Sequence variants of an antibody Fv against Cx9C motif-containing protein 4

The target was mitochondrial Cx9C motif-containing protein 4 from Clavispora lusitaniae (residues unprefixed): MSKPESCDENACKPFACAIQDCLIENGYNESKCTKAIDNLYKCCKQFYEENGPDAASVCCPKFNLLQLKLKQRSLGKIDAELIQSRK

Starting Fv (heavy chain H:, light chain L:, each numbered sequentially): VH: QVQLQQSGPRLVRPSQTLSLTCAISGDSVDGSYSAWSWIRQSPSRGLEWLGRTYLAVVYLDDYAVSVKSRITVNPDTSRNQFTLQLNSVTPEDTALYYCARYSGGPERDGGYFDYWGQGTLVTVSS VL: QSALTQPASVSGSPGQSITISCTGTSSDIGRKNYVSWYQQHPDKAPKVLLYEVSKRASGVSSRFSGSKSGNTASLTISGLQAEDQADYHCSSLVSRGNEVFGGGTKLTVL

The predicted pose of the binder on its target:
């Protein structure tokens, strides 16, 4: 597994921290943290649209998992045309 | 039924790295509502939470301040296990080490350690 | 040194009730109802008895009950039995995410 970008250097760090705080405070009851989870996934969607599918960050799920999670939560999908235009 | 099976060396020399493994059956290390934890026990300090890893939504880890500079807890989905790595050990790290599942659920406000490994007594000595 | 204070030992005779205290601060026990109690027999891993102050884990006898007032949580064991002889540990969540444990209480059944 390649070393992902440090969470400290990722724009999504505040959203990852918000999930961590919410989970800890709610005993890892994910159903009480839905808004925080959605906010991270939206941030990570933008991360991959800006940096491509081969980018990595500890703050974000891997590209393929995020794409599945976005679909499952009705948060859109990562725009393949945007990724292509940046290459 | 969830079971946690520990493995790893029982004797470690000072300044070396203590490495322990916790294999999970009956659940998944990336399963919902659960974080996977290491806790140690000694006569002088009692039970001491060391850290946890969580993988269900995104990879998160969280470590006790007292060991944060020396500890890593790593999940491994392919082997369905998680490990403890504690660097630069001293005799003060001699303890009985447990892995445990910290679990909540959709109807709970908080969690607790519901399944524990069998324990591994680790001695740090020359 | 533990973050939560428990008596080092308590004792009781069969059939009696005993109470084990667990005292912390407004940052842990006094903050939220995230208090758990664990029973530990010799050479065994701890086993959860209570969570969220007073809720019994699955399969735990109704002889075990819990309460909290201010910064002190209490575990009460009624109808004391020989098999209750064990160490008992309280735990709580501190603000900012750490789990902390009490120093443990050795219960002796006389």
């Amino acid at each position: 597994m390649s070393k992902p970008e440090s969470c400290d250097e990722n724009a999504c760090k505040p959203f990852a921290c918000a999930i961590q705080d919410c989970l800890i405070e709610n005993g890892y009851n994910e159903s009480k943290c839905t808004k925080a989870i959605d906010n991270l996934y939206k941030c990570c969607k933008q991360f991959y649209e800006e940096n491509g599918p081969d980018a990595a960050s500890v703050c974000c799920p891997k590209f393929n998992l995020l794409q599945l999670k976005l679909k499952q939560r009705s948060l859109g999908k990562i725009d393949a045309e945007l990724i292509q235009s940046r290459k | 039924q969830v079971q946690l099976q520990q493995s790893g060396p029982r004797l470690v020399r000072p300044s070396q790295t203590l490495s322990l493994t916790c294999a999970i059956s009956g659940d998944s290390v990336d399963g919902s509502y659960s974080a996977w934890s290491w806790i140690r026990q000694s006569p002088s300090r009692g039970l001491e939470w060391l850290g946890r890893t969580y993988l269900a939504v995104v990879y998160l880890d969280d470590y006790a301040v007292s060991v944060k500079s020396r500890i890593t807890v790593n999940p491994d989905t392919s082997r369905n296990q998680f490990t403890l790595q504690l660097n630069s050990v001293t005799p003060e790290d001699t303890a009985l080490y447990y892995c445990a599942r910290y679990s909540g659920g959709p109807e709970r406000d908080g969690g607790y350690f519901d399944y524990w490994g069998q324990g591994t007594l680790v001695t740090v000595s020359s | 040194q533990s973050a939560l204070t428990q008596p080092a030992s308590v004792s009781g005779s069969p059939g009696q009730s005993i109470t084990i205290s667990c005292t912390g601060t407004s940052s842990d026990i006094g903050r939220k109802n995230y208090v758990s109690w664990y029973q530990q027999h010799p050479d065994k891993a701890p086993k959860v008895l209570l969570y969220e102050v007073s809720k019994r884990a699955s399969g735990v006898s109704s002889r075990f009950s819990g309460s909290k007032s201010g910064n002190t949580a209490s575990l009460t064991i009624s109808g004391l039995q020989a098999e209750d002889q064990a160490d008992y540990h309280c735990s709580s969540l501190v603000s900012r995410g750490n789990e902390v444990f009490g120093g443990g209480t050795k219960l002796t059944v006389l």

All structures were predicted, and effects on binding were inferred from their modelled interfaces rather than measured.

Trial 1. H:R108L, H:G110Y and L:Y34R were combined. The H:R108 backbone had hydrogen-bonded to N29 and K32, H:G110 had grazed N26 and G27, and L:Y34 had bonded to the E25 backbone. Computed binding went down sharply. No reliable pose emerged, so contacts could not explain the loss.

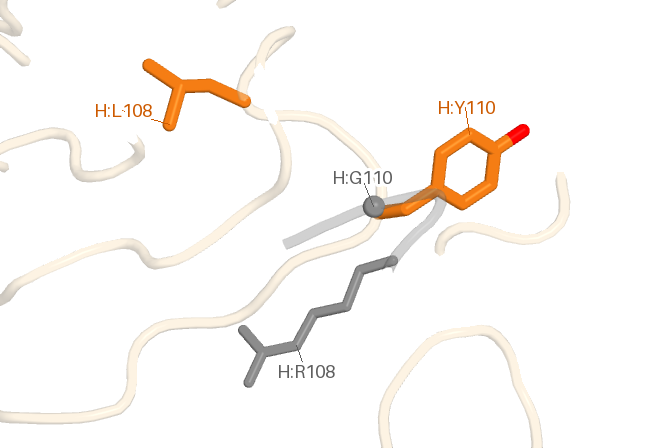
H:R108L and H:G110Y, with the old binder overlaid on the new pose, old side chains gray, new ones orange and no target residue (blue elsewhere) in range. In every panel, a dashed line is a polar contact in that particular model; the discussion ignores those that don't recur across predictions.

Trial 2. L:R96N replaced a CDR-L3 arginine in marginal contact with E25. The variant was a better predicted binder and became the parent sequence. The asparagine made no stable contact, but H:D62 gained hydrogen bonds to Q20 and Y28 while CDR-H3 lost some contacts, suggesting an indirect benefit from resettling the interface.

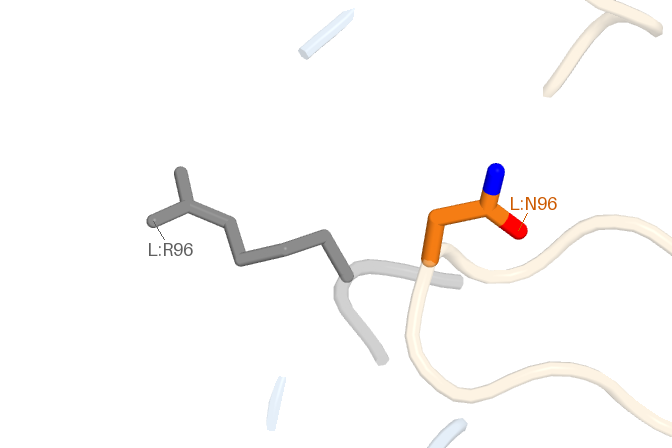
L:R96N, with no target residue near enough to draw.

Trial 3. H:V58P, L:K32Y and L:Y34F altered a valine lying against I19, L40 and C59, and two residues bonded to E25. Together they were predicted to diminish binding greatly. The pose shifted, placing the proline against C60 and P61 and the new tyrosine against I24. Proline may have distorted CDR-H2, although its effect was not isolated.

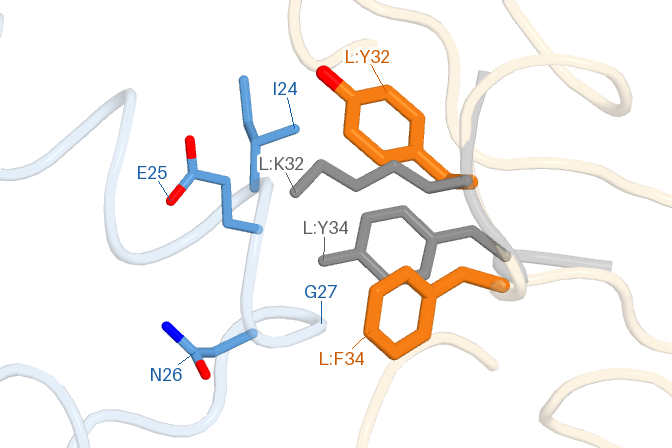
L:Y34F and L:K32Y beside I24 to G27, with the old binder overlaid on the new pose.

Trial 4. H:L60H and L:L93F replaced leucines resting on Q20 and I24, respectively. The result was expected to be a much weaker binder. It could not be placed confidently on the target, so crowding by the rings remained conjecture.

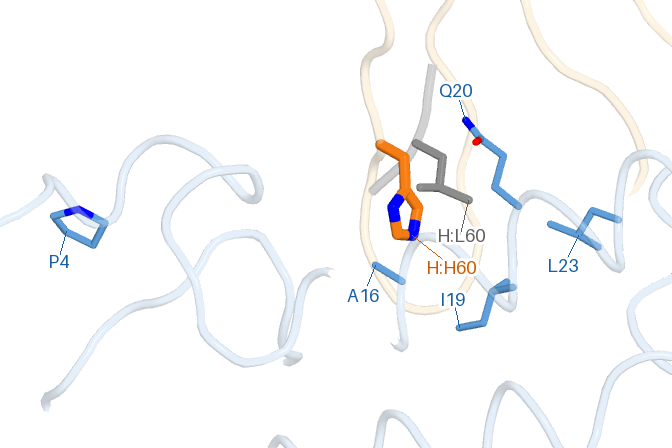
H:L60H with A16, I19, Q20 and L23.

Trial 5. H:G104S and H:G105S changed CDR-H3 glycines skimming the target loop around Y28, while L:Y34F changed a tyrosine bonded to the E25 backbone. Computed binding went up, and all three swaps entered the parent sequence. H:S104 hydrogen-bonded to the G27 backbone and contacted Y28, the H:S105 backbone bonded to N29, and L:F34 kept the packing against E25 to G27. The serines, less flexible than glycine, may have steadied CDR-H3.

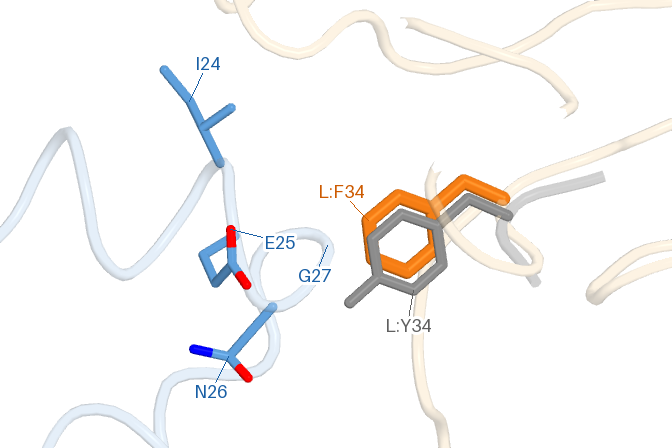
L:Y34F with I24, E25, N26 and G27.

Trial 6. L:K32N removed a CDR-L1 lysine that formed a salt bridge with E25. Predicted binding was essentially unchanged, and the parent sequence was kept. The asparagine found no lasting partner. The bridge appeared dispensable, perhaps because L:R31 also paired with E25.

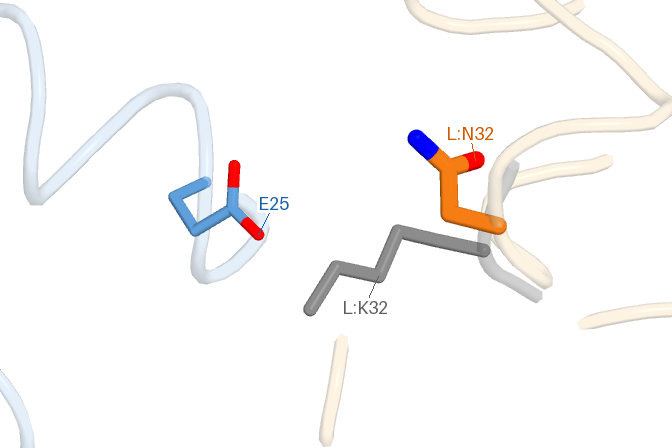
L:K32N beside E25.

Trial 7. L:F34Y restored the hydroxyl on the ring covering E25, N26 and G27. Computed binding held level, and phenylalanine was retained. The tyrosine bonded to the E25 and G27 backbones, while the H:D109 salt bridge to K32 was lost. This neutral reversal pointed to the serine pair as the source of the gain in trial 5.

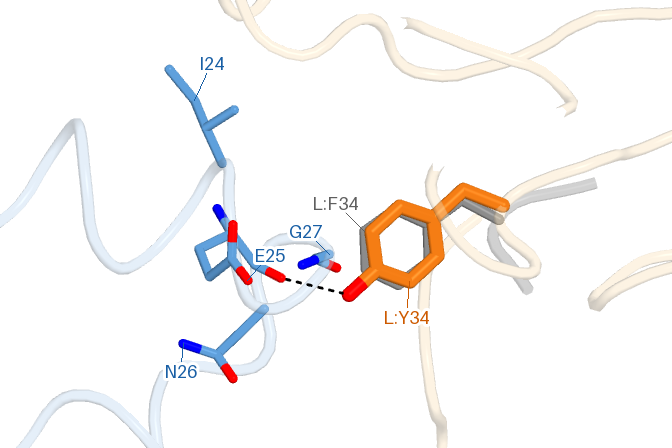
L:F34Y with I24, E25, N26 and G27.

Trial 8. H:A35W enlarged a CDR-H1 alanine that abutted Y28. The swap was expected to reduce affinity. Tryptophan reached both L23 and Y28, but H:Y54 lost its packing on those same residues, suggesting that the indole displaced a useful neighbor.

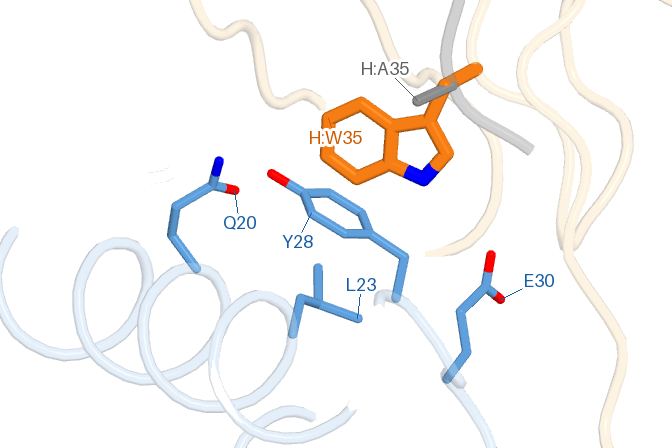
H:A35W with Q20, L23, Y28 and E30.

Trial 9. H:S34L and H:A35T changed a serine at the edge of E30 and the alanine against Y28. The variant was a slightly better predicted binder and became the parent sequence. Both new residues kept the old contacts, while H:V57 gained I19 and L:L93 lost I24. These changes did not clearly explain the small gain or assign it to either swap.

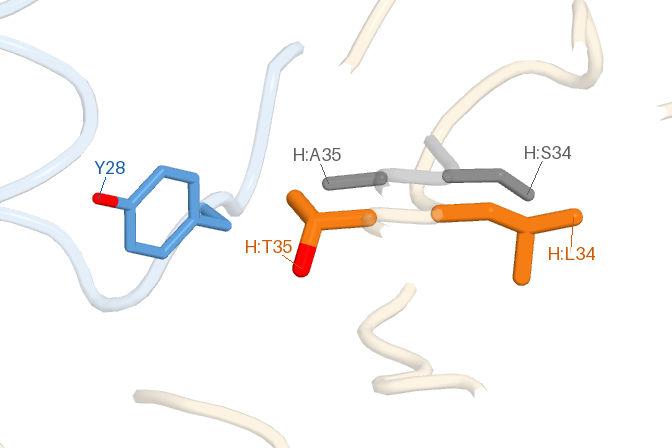
H:A35T and H:S34L with Y28.

Trial 10. H:Y33F removed the hydroxyl from a CDR-H1 ring lying across N29, E30 and S31. Expected affinity stayed about the same, and the swap was not kept. Phenylalanine preserved that packing and the main-chain hydrogen bond to E30, so the hydroxyl seemed unnecessary.

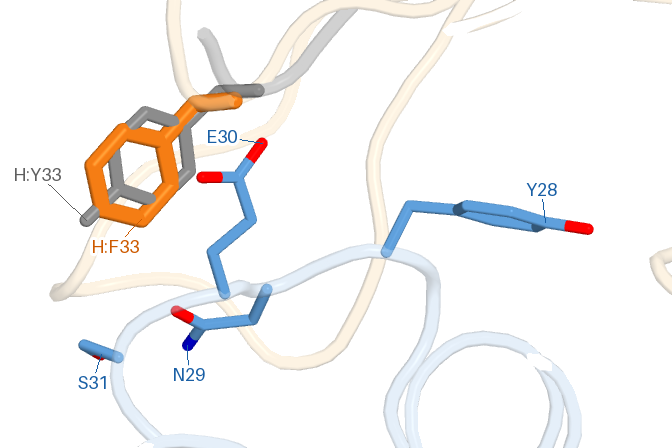
H:Y33F with Y28, N29, E30 and S31.

Trial 11. H:R52W, H:S104Q and L:F34H replaced residues that bonded to Y28, bonded to the G27 backbone and covered E25 to G27, respectively. Computed binding went down steeply. In a shifted pose, tryptophan touched Y28 without a hydrogen bond, glutamine kept the G27 bond, and histidine only brushed G27. A looser hold on this target loop was a plausible cause, with no single swap implicated.

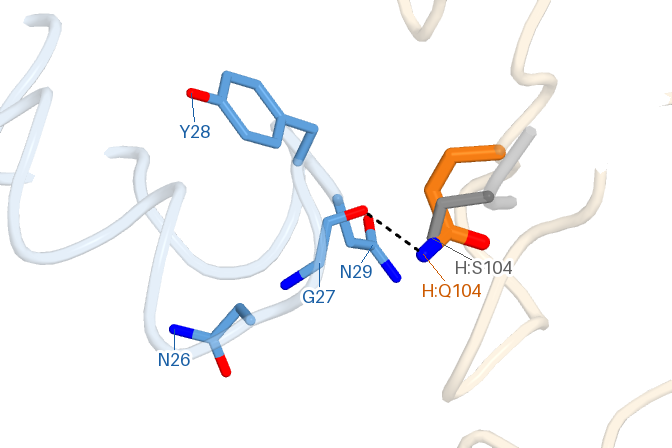
H:S104Q with N26, G27, Y28 and N29.

Trial 12. H:S104Y alone replaced the serine bonded to the G27 backbone. It gave a far poorer predicted binder. Tyrosine engaged Y28 and E30 instead, and H:Y33 lost contacts with N29, E30 and S31. The ring was probably too large for the serine's niche and intruded on the CDR-H1 site.

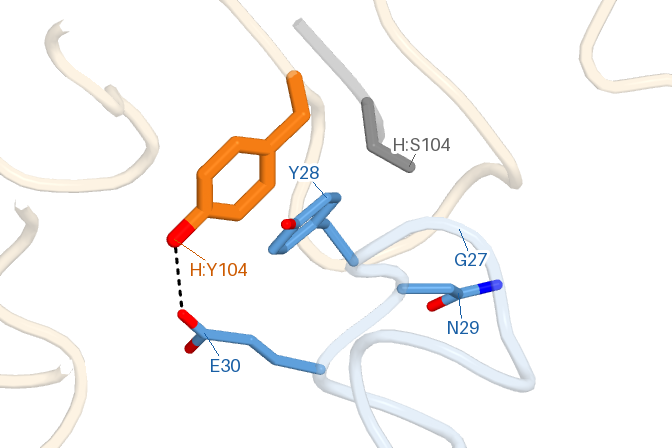
H:S104Y with G27, Y28, N29 and E30.

Trial 13. H:S32D and H:Y54I changed a serine grazing E30 and a tyrosine packed against L23 and Y28. The pair was predicted to diminish binding. Aspartate formed a salt bridge with K69 but sat near the like-charged E30, and isoleucine reached only Y28. Repulsion, reduced packing or both could have been responsible.

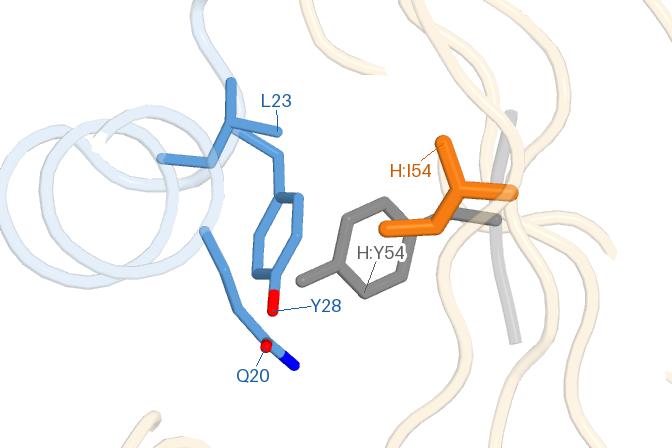
H:Y54I with Q20, L23 and Y28.

Trial 14. H:Y33F and L:K32Y altered the ring on N29 to S31 and the lysine paired with E25. Computed binding hardly moved, and the parent sequence stood. H:F33 kept its contacts, and L:Y32 packed against and hydrogen-bonded to E25, again suggesting that this position needed no charge.

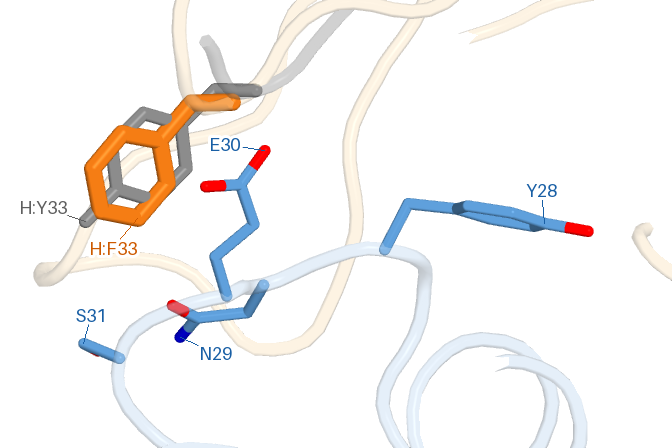
H:Y33F beside target residues Y28 to S31.

Trial 15. H:Y102R, L:K32Y and L:N96G replaced a ring against Y28, the lysine paired with E25 and an asparagine brushing I24. Predicted affinity was similar, and none was adopted. Arginine only skimmed G27 and Y28, tyrosine bonded to E25, and glycine stayed marginal. New heavy-chain contacts with K3 and P4 may have offset the lost packing.

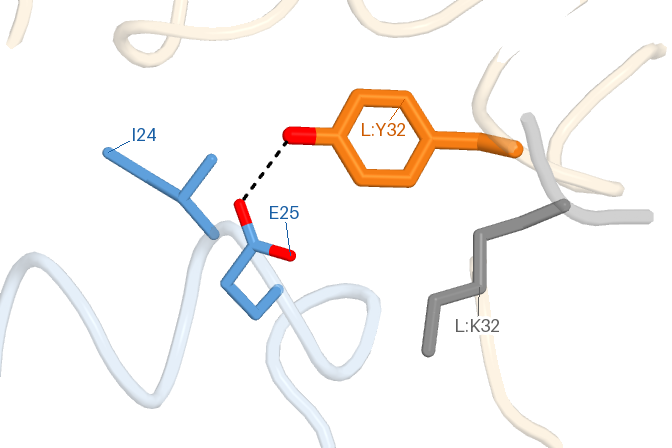
L:K32Y with I24 and E25.

Trial 16. H:R52K and L:V94I changed the arginine bonded to Y28 and a valine in slight contact with I24. The variant was a comparable predicted binder and was not carried forward. Lysine retained both the hydrogen bond and the packing on Y28, apparently serving as a similar long donor, and isoleucine remained peripheral.

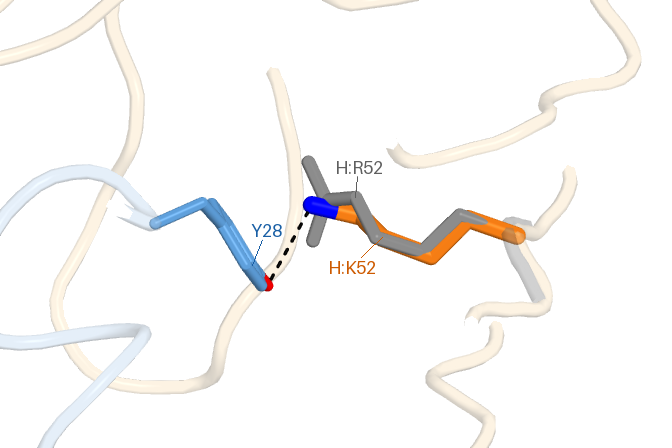
H:R52K beside Y28.

Trial 17. H:Y102T, H:S104N and H:S105V replaced CDR-H3 residues that engaged Y28, G27 and N29, respectively. This combination was expected to be a weaker binder. Threonine and valine made no persistent contact, asparagine bonded to the backbone of Y28 rather than G27, and H:P106 lost its bond to N29. The combined loss of loop contacts was the likely cause.

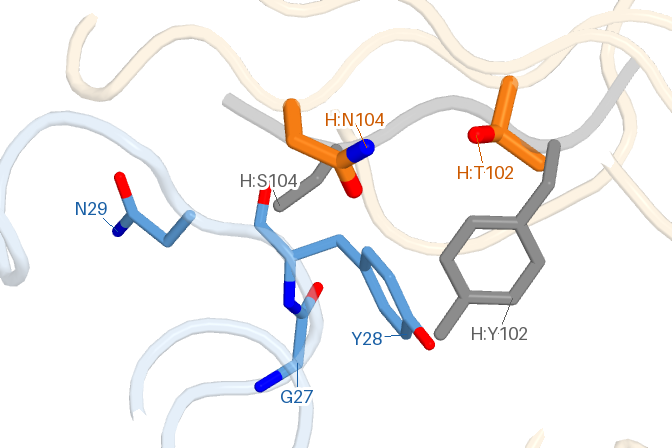
H:S104N and H:Y102T with G27, Y28 and N29.

Trial 18. H:V58K, H:S104Y and L:L93V changed the valine against C59 and C60, the serine bonded to G27 and a leucine against Y28. They were expected to reduce affinity greatly. No dependable pose was obtained. H:S104Y had been damaging alone and might have sufficed, leaving the other effects unknown.

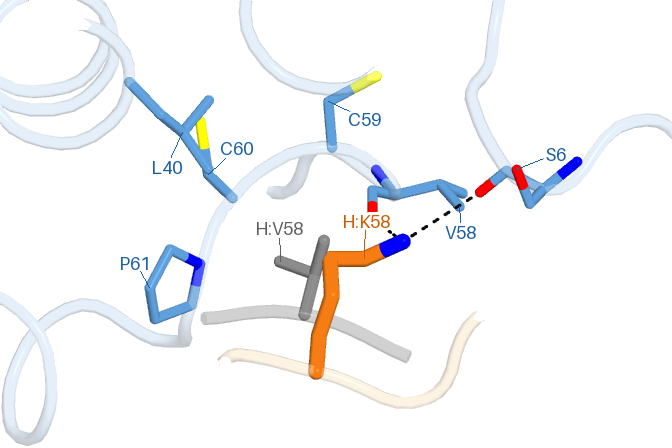
H:V58K with target residues L40, V58, C59, C60 and P61.

Trial 19. H:V57Y and H:V58W enlarged two CDR-H2 valines, the first nestled among I19, I37, L40, Y41 and P61, the second against C59 and C60. Computed binding went far down. Tryptophan made broad contacts, including C7, A16 and L40, but tyrosine lost I19, L40 and P61. The rings probably kept the loop from seating in this hydrophobic patch.

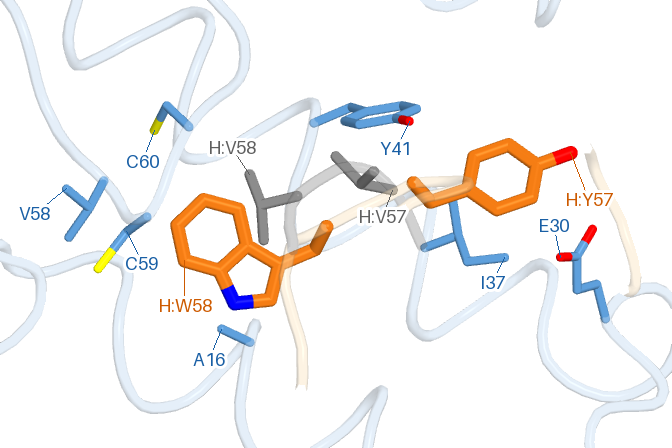
H:V57Y and H:V58W with A16, E30, I37, Y41, C59 and C60.

The best design was that of trial 9, a far better predicted binder than the start. It carried H:S34L, H:A35T, H:G104S, H:G105S, L:Y34F and L:R96N: VH: QVQLQQSGPRLVRPSQTLSLTCAISGDSVDGSYLTWSWIRQSPSRGLEWLGRTYLAVVYLDDYAVSVKSRITVNPDTSRNQFTLQLNSVTPEDTALYYCARYSSSPERDGGYFDYWGQGTLVTVSS VL: QSALTQPASVSGSPGQSITISCTGTSSDIGRKNFVSWYQQHPDKAPKVLLYEVSKRASGVSSRFSGSKSGNTASLTISGLQAEDQADYHCSSLVSNGNEVFGGGTKLTVL

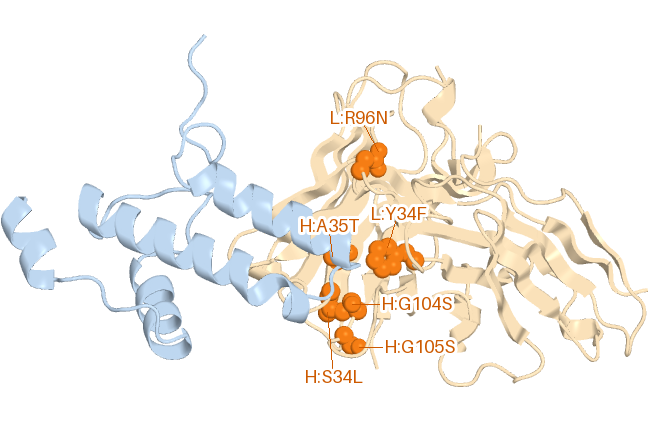
The final complex, with the target pale blue, the binder pale orange and side chains differing from the start as orange spheres.

Overall, the predictions favored compact aliphatic residues at H:57 and H:58 against the target's hydrophobic patch, with H:L60 beside I19 and Q20. Around Y28, they favored a long donor at H:52 (arginine or lysine), a small residue at H:35, tyrosine at H:54 and hydrogen bonds from H:D62. Along E25 to S31, they favored the serine pair at H:104 and H:105, and either phenylalanine or tyrosine at H:33 and L:34. Asparagine was preferred over arginine at L:96, and a charge at L:32 was optional. The predictions disfavored large aromatic rings at H:35 and H:104 and, on evidence from combined swaps only, bulk at H:57 and H:58, proline or lysine at H:58, and an acid near E30. New contacts that displaced existing ones tended to lower computed binding.